A phenylalanine marks the binding site on this target, a bacterial RelE/ParE family toxin from a type II toxin-antitoxin system. It lies on a glutamate-bearing strand, close to helices that mix hydrophobic and polar side chains. The binder is a nanobody. Every structure and outcome here is a computational prediction, and none comes from an assay.

Target sequence: MVGPGYEVEFRPEAQRDLAAQDKRVAQLVIDRIRWLAEHFDEIRPEPLRGRAWRGVFKLRAGAYRVLYTVSRERRIVSVHRVGHRKDIYRAG

Starting nanobody: EVQLVESGGGLVQTGDSLRLSCAASGSIDSFSAMAWFRQAPGKQRELVARVRFIFELEYADFAKVRFTISRDTAKQTVYLQMSSLRPEDTAVYYCAVRGLGRTYWGQGTQVTVSS

Modelled complex:
């Protein structure tokens, strides 16, 4: 049985990342995140490779990427970073 | 634990403006929503305004024209700008934060609007 959708949380870094985007881009990314959370039980998350990224998944939103973790127990998608695909993996 | 510090309440006259602030801190730094509620004596606590998904705003009907919710993403702070205050706005105003699958409440700040 498919349960209720996942709740979305934004870590401080993701909040800053989205606040730095123009409004149209931020809304496009938010819409994709909402879709992800609503359909999470039906999708196959795309994991990042490498030990430093263990447990981190990516969501594609046009030229932008959303890095997130998930708690299936709590049914929470936690958004860590949002950025252009050319820049997102450089963040420390 | 999670700490919500409300400020900005007080006694004002009809027609005045007031800005409420709420800073969230402590063990929670990931949020899904931030909101203001109010409770007048003898009434149920009611939503005033909410921000979800960073910038998606929702207002109660009585607040749509006169009140503005906003947030400072750098400070994890949410504000309620109240304008054209009326005696019926008299209430304790509560900050609420949704995070970690739970809802956290502040202690409230009294707003009293005199004739």
């Amino acid at each position: 049985m498919v349960g209720p959708g996942y709740e979305v949380e934004f870590r401080p870094e993701a909040q800053r990342d989205l606040a730095a985007q123009d409004k149209r881009v931020a809304q496009l990314v938010i819409d994709r995140i909402r879709w992800l959370a609503e359909h999470f039980d039906e999708i196959r998350p795309e994991p990042l490779r490498g030990r430093a990224w263990r447990g981190v998944f990516k969501l594609r939103a046009g030229a932008y990427r959303v890095l997130y973790t998930v708690s299936r127990e709590r049914r929470i998608v936690s958004v860590h970073r949002v950025g252009h695909r050319k820049d997102i993996y450089r963040a420390g | 634990e999670v700490q919500l510090v409300e400020s900005g309440g007080g006694l004002v006259q009809t027609g005045d403006s007031l800005r409420l602030s709420c800073a969230a801190s402590g063990s929670i730094d990931s949020f899904s929503a931030m909101a203001w509620f109010r409770q007048a004596p003898g009434k149920q606590r009611e939503l005033v305004a909410r921000v979800r998904f960073i910038f998606e705003l929702e207002y109660a009907d009585f607040a749509k024209v006169r009140f503005t919710i906003s947030r400072d993403t750098a400070k994890q702070t949410v504000y309620l700008q109240m304008s054209s205050l009326r005696p019926e706005d008299t209430a304790v105003y509560y900050c609420a934060v949704r995070g970690l699958g739970r809802t956290y409440w502040g202690q409230g700040t009294q707003v009293t609007v005199s004739s």

Numbering runs sequentially along each chain and follows no antibody scheme. At the start, the nanobody's CDR1 loop lies along the target's strand from Glu7 to Phe10, CDR2 meets Phe10 and the helices, and CDR3 reaches Glu7 and Glu9. Each trial alters the baseline, the best design so far.

## Trial 1: Position 55

The edit puts glutamate in place of Phe55, a CDR2 residue resting against the target's helical Ala26, Gln27 and Ile30. Predicted affinity falls sharply, and no reliable pose emerges. A carboxylate probably pays to shed its water against this largely nonpolar patch and gains little in return.

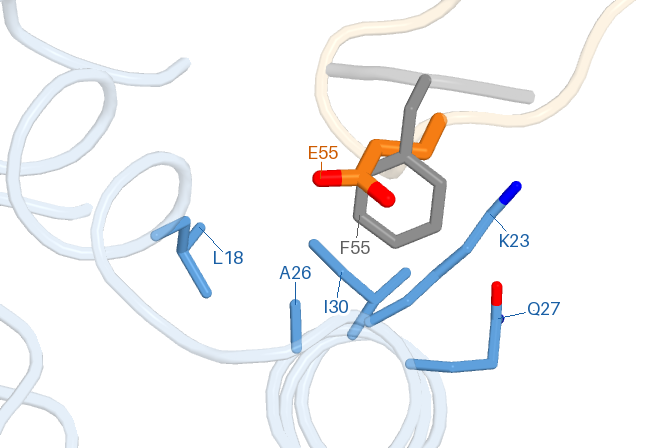
Glutamate in place of Phe55, overlaid on the baseline pose near target Ala26, Gln27 and Ile30, with the old side chain gray, the new one orange and target residues blue. Only one of the repeated predictions is pictured each time, with dashes for its possible hydrogen bonds; some don't hold up in repeat predictions, and the text doesn't count them.

## Trial 2: Positions 30 and 55

Glutamine goes in place of Ser30, which lies in CDR1 against the target's Glu9 and Arg11, and aspartate in place of Phe55. The pair is predicted to impair binding. Gln30 adds hydrogen bonds to the target's Glu9 and Ser78, but Asp55 finds no lasting contact. The binder's Asp29 loses its salt bridge to target Arg11, and its Glu56 loses a hydrogen bond to target Gln27. Given trial 1, the acid is the likelier cause, though neither edit is isolated.

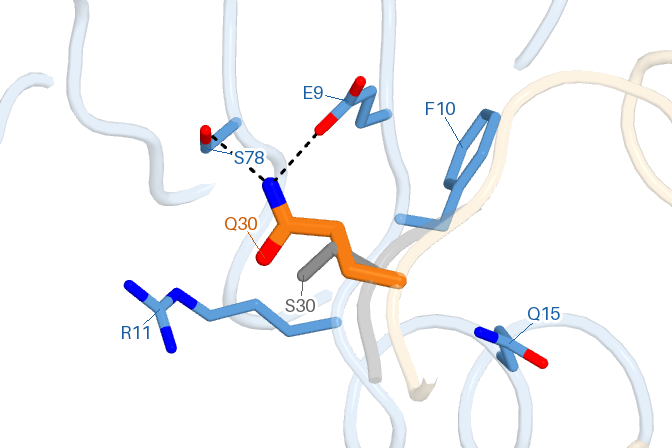
Glutamine in place of Ser30, with target Glu9, Arg11 and Ser78.

## Trial 3: Position 100

This trial has valine in place of Leu100, a CDR3 residue whose backbone hydrogen bonds to the target's Glu9. The variant underperforms badly in silico and has no dependable pose. Valine branches right beside the backbone, which may disfavor the loop shape that this bond needs.

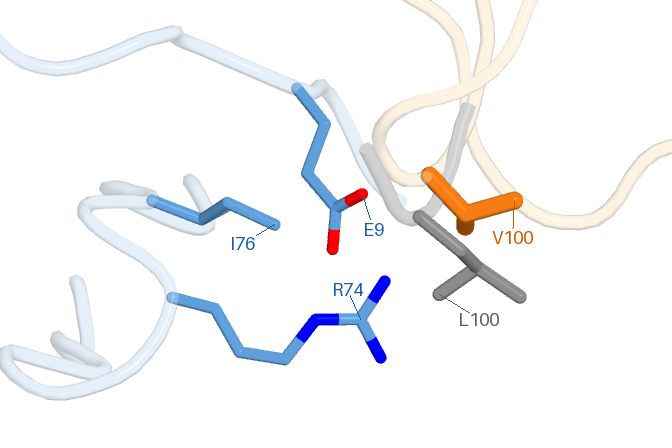
Valine in place of Leu100, with target Glu9, Arg74 and Ile76.

## Trial 4: Position 32

Threonine is tried in place of Ser32, which packs from CDR1 against the target's Glu7 and Glu9 and hydrogen bonds to Glu7. The edit is predicted to be harmless, without a clear gain, so serine stays. Thr32 keeps the hydrogen bond and adds one to the backbone of target Val8. The binder also gains backbone hydrogen bonds from Asp29 to target Gln15 and from Leu100 to target Arg74, but loses the Asp29 salt bridge. These shifts may cancel.

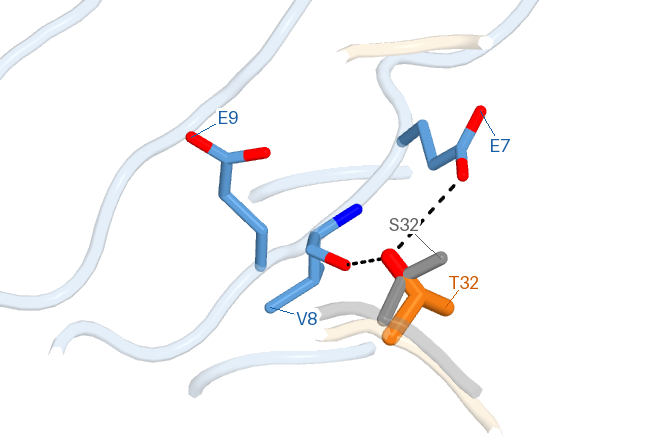
Threonine in place of Ser32, with target Glu7, Val8 and Glu9.

## Trial 5: Position 100

The edit is tyrosine in place of Leu100, the residue bonded through its backbone to the target's Glu9. Predicted affinity rises, and this design becomes the baseline. Tyr100 makes the same bond and no new one, so the contacts do not explain the gain.

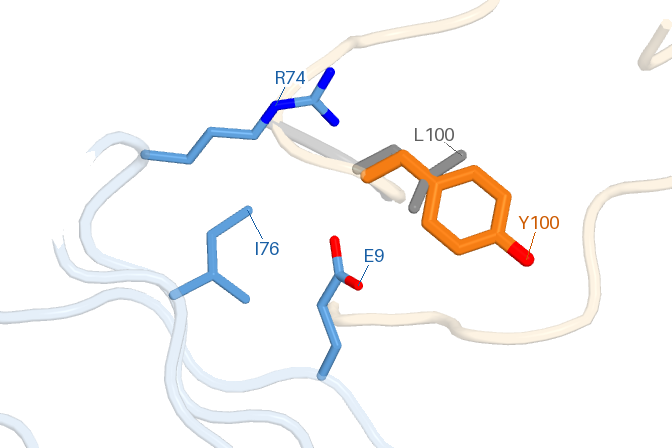
Tyrosine in place of Leu100, with target Glu9, Arg74 and Ile76.

## Trial 6: Position 100

Histidine goes in place of Tyr100, whose link to the target is that backbone bond to Glu9. Predicted binding holds about level, and tyrosine is retained. His100 hydrogen bonds through its backbone to both Glu9 and Arg74 of the target. The binder's Ile54 picks up target Leu18, while its Ser30 loses a hydrogen bond to target Glu9. The particular ring seems to matter little.

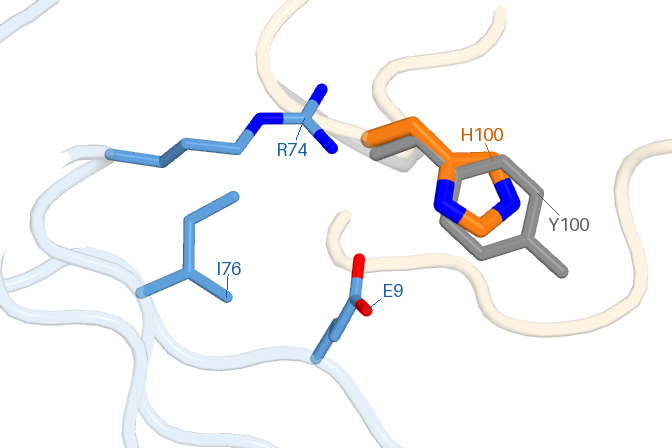
Histidine in place of Tyr100, with target Glu9, Arg74 and Ile76.

## Trial 7: Position 54

In CDR2, valine is put in place of Ile54, which sits against the target's Phe10 and Gln15. The variant outperforms the baseline in silico and replaces it. Val54 keeps both contacts and also reaches target Leu18. With one carbon fewer, it may settle more comfortably into this mostly hydrophobic spot.

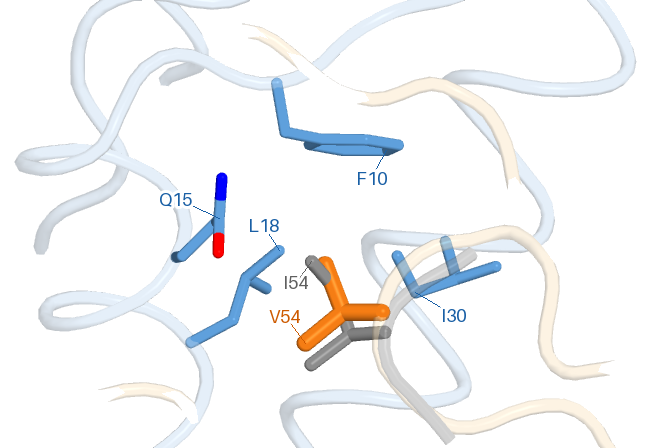
Valine in place of Ile54, with target Phe10, Gln15 and Leu18.

## Trial 8: Positions 31 and 56

Asparagine goes in place of Phe31, whose backbone pairs with that of target Phe10, and glutamine in place of Glu56. From CDR2, Glu56 hydrogen bonds to the target's Gln27 and forms a salt bridge with its Arg34, while lying near its like-charged Asp31. Together the edits are expected to hurt greatly, and the pose becomes uncertain. Glutamine would relieve the repulsion but forfeit the salt bridge, and losing the binder's ring might unsettle CDR1. Either could be responsible.

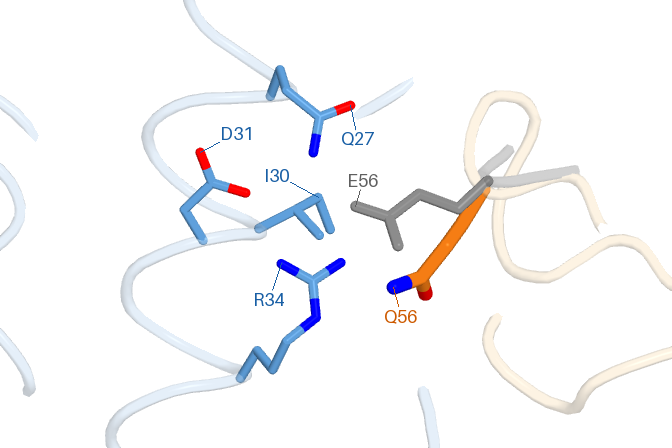
Glutamine in place of Glu56, overlaid on the baseline pose near target Gln27, Asp31 and Arg34.

## Trial 9: Position 100

Glycine in place of Tyr100 removes the side chain from a residue that bonds to the target's Glu9 through its backbone. The edit is predicted to be essentially neutral, and Tyr100 remains. The backbone bond survives, although the binder's Asp29 loses its salt bridge to target Arg11. Since tyrosine, histidine and glycine fare alike, backbone geometry probably counts for more here than side-chain packing.

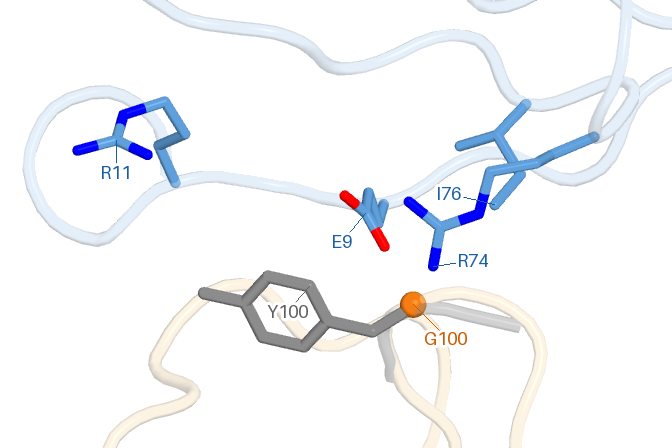
Glycine in place of Tyr100, with target Glu9, Arg11, Arg74 and Ile76.

## Trial 10: Positions 53 and 55

This trial combines aspartate in place of Phe53 with methionine in place of Phe55. In CDR2, Phe53 nestles among the target's Val8, Phe10, Ile30 and Arg34, while Phe55 now covers target Ala26 and Ile30. Predicted affinity drops steeply, with no trustworthy pose. Methionine remains nonpolar, so the charge at the hydrophobic center is the stronger suspect, but the two effects cannot be separated.

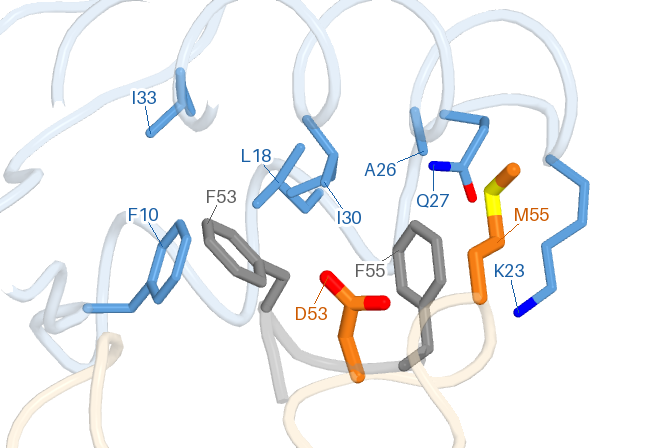
Aspartate in place of Phe53 and methionine in place of Phe55, overlaid on the baseline pose near target Phe10, Ala26 and Ile30.

## Trial 11: Position 32

Proline is put in place of Ser32, the neighbor of the target's Glu7 and Glu9. The edit is predicted to be very harmful, leaving no convincing pose. Proline removes both the hydroxyl and the backbone NH, and its rigid ring may distort CDR1 just where the binder's Phe31 pairs with the target strand.

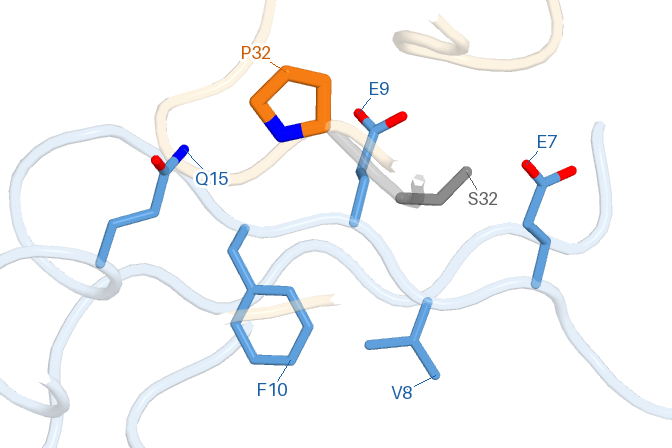
Proline in place of Ser32, overlaid on the baseline pose near target Glu7, Val8, Glu9 and Phe10.

## Trial 12: Position 101

The edit is arginine in place of Gly101, a CDR3 residue that only grazes the target's Glu7, Glu9 and Ile76. It is predicted to impair binding severely, and the binder's position is unresolved. Although the nearby acids could attract arginine, there may be no room for it, or the loop may need a backbone shape that glycine adopts most easily.

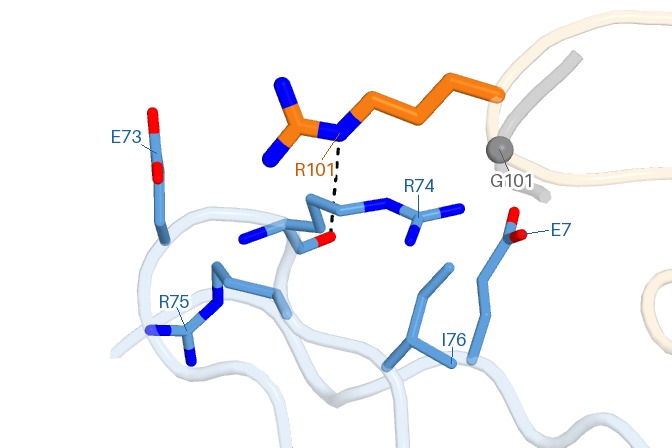
Arginine in place of Gly101, with target Glu7, Arg74 and Ile76.

## Trial 13: Positions 32 and 55

Glutamate goes in place of Ser32, beside the target's Glu7 and Glu9, and aspartate in place of Phe55, over the target's Ala26 and Ile30. The variant underperforms by a wide margin in silico and yields no reliable complex. Both edits may contribute, since one sets an acid among acids and the other sets one against nonpolar surface.

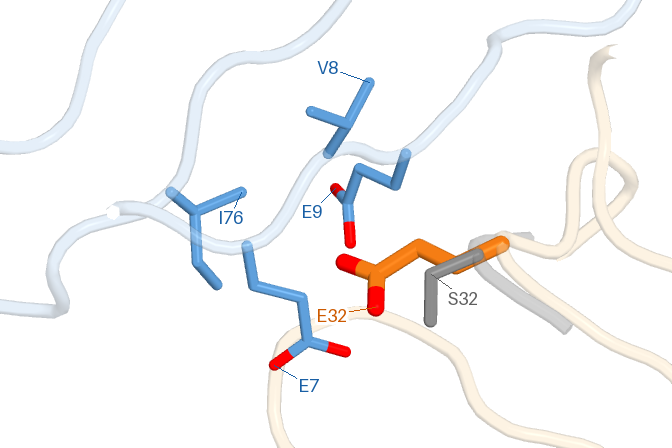
Glutamate in place of Ser32, overlaid on the baseline pose near target Glu7, Val8 and Glu9.

## Trial 14: Positions 32 and 54

Proline in place of Ser32, at the target's Glu7 and Glu9, is paired with serine in place of Val54, which touches target Phe10, Gln15 and Leu18. The combination is expected to hurt badly, and no firm pose results. Proline alone does as much in trial 11, so little can be learned about the serine.

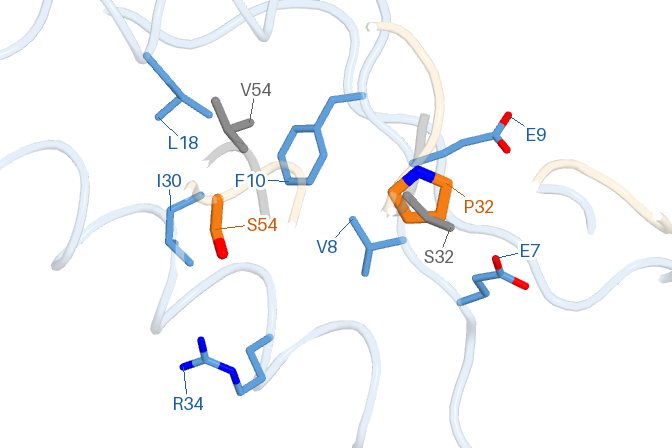
Proline in place of Ser32 and serine in place of Val54, overlaid on the baseline pose near target Glu7, Glu9, Phe10 and Leu18.

## Trial 15: Positions 32 and 55

Alanine goes in place of Ser32, the hydrogen-bond partner of target Glu7, and isoleucine in place of Phe55, which rests on target Ala26 and Ile30. The pair is predicted to improve binding, and both edits enter the baseline. Ala32 still touches Glu7 without the hydrogen bond, and Ile55 covers the same patch as the ring did. The binder's Asp29 gains a backbone hydrogen bond to target Gln15, and its Glu56 packs against target Gln27. Smaller nonpolar side chains may let the loops seat better, though neither edit can be credited alone.

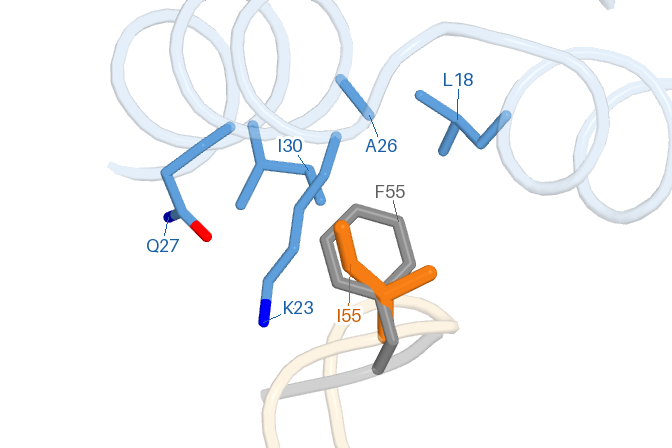
Isoleucine in place of Phe55, with target Ala26, Gln27 and Ile30.

## Trial 16: Positions 32 and 54

Isoleucine is put in place of Ala32, which touches target Glu7, and in place of Val54, which touches target Phe10, Gln15 and Leu18. Predicted affinity falls a long way. Ile32 contacts target Val8 instead of Glu7, Ile54 misses Leu18, and the binder's Gly101 loses a backbone hydrogen bond to target Glu9. Undoing trial 7 probably accounts for part of the loss, and bulk at position 32 may push the loops off the strand.

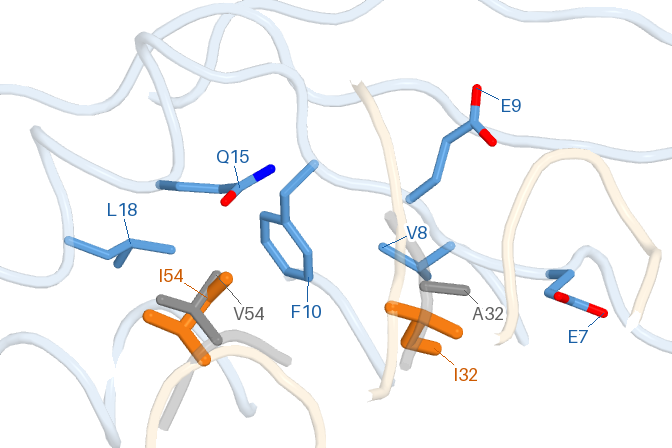
Isoleucine in place of both Ala32 and Val54, with target Glu7, Val8, Phe10 and Leu18.

## Trial 17: Positions 53 and 56

Lysine goes in place of Phe53, which packs among target Val8, Phe10, Ile30 and Arg34, and aspartate in place of Glu56, the partner of target Gln27 and Arg34. The edits are predicted to be highly harmful, with no credible pose. Lysine would bring a positive charge into a hydrophobic cluster beside an arginine, and aspartate may be too short to reach its partners. Their shares are unknown.

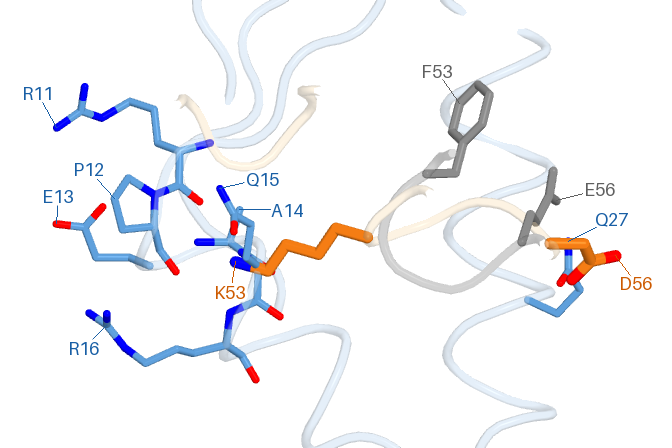
Lysine in place of Phe53 and aspartate in place of Glu56, overlaid on the baseline pose with target Arg11, Gln15 and Gln27 drawn.

## What the target wants

The best design comes from trial 15 and carries Ala32, Val54, Ile55 and Tyr100. It far outperforms the starting nanobody in silico, and its interface is modelled with confidence.

Final nanobody: EVQLVESGGGLVQTGDSLRLSCAASGSIDSFAAMAWFRQAPGKQRELVARVRFVIELEYADFAKVRFTISRDTAKQTVYLQMSSLRPEDTAVYYCAVRGYGRTYWGQGTQVTVSS

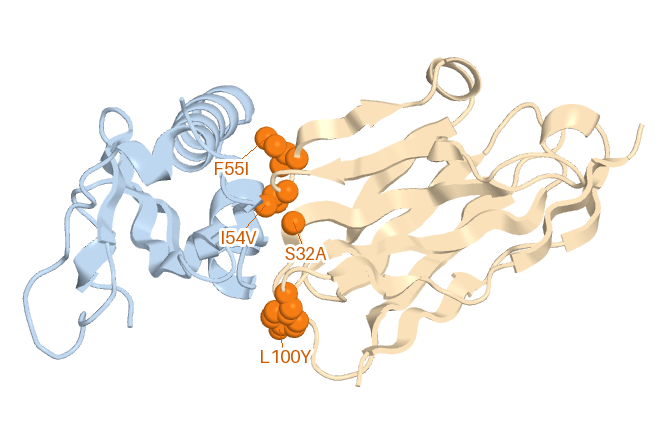
The final complex, with the target pale blue, the binder pale orange and the side chains that differ from the start as orange spheres.

The predictions favor a hydrophobic CDR2 over the target's Phe10, Leu18, Ala26 and Ile30, with phenylalanine at binder position 53, valine at 54 and a nonpolar residue such as isoleucine at 55. Beside them, the binder's Glu56 links to target Gln27 and Arg34. Positions 53 and 56 change only in paired edits, so their individual importance is inferred.

Along the target's strand, the predictions favor a close backbone fit. The binder's Phe31 pairs with target Phe10, the backbones of its residues 100 and 101 bond to target Glu9, and its Arg98, never varied, forms a salt bridge with target Glu7. Position 32 suits a small residue such as alanine, serine or threonine, and position 101 suits glycine. Position 100 accepts tyrosine, histidine or glycine about equally.

The predictions argue against acids at binder position 55, proline at 32, valine at 100 and arginine at 101. Less directly, they also argue against a charge at 53 and a bulky or acidic side chain at 32.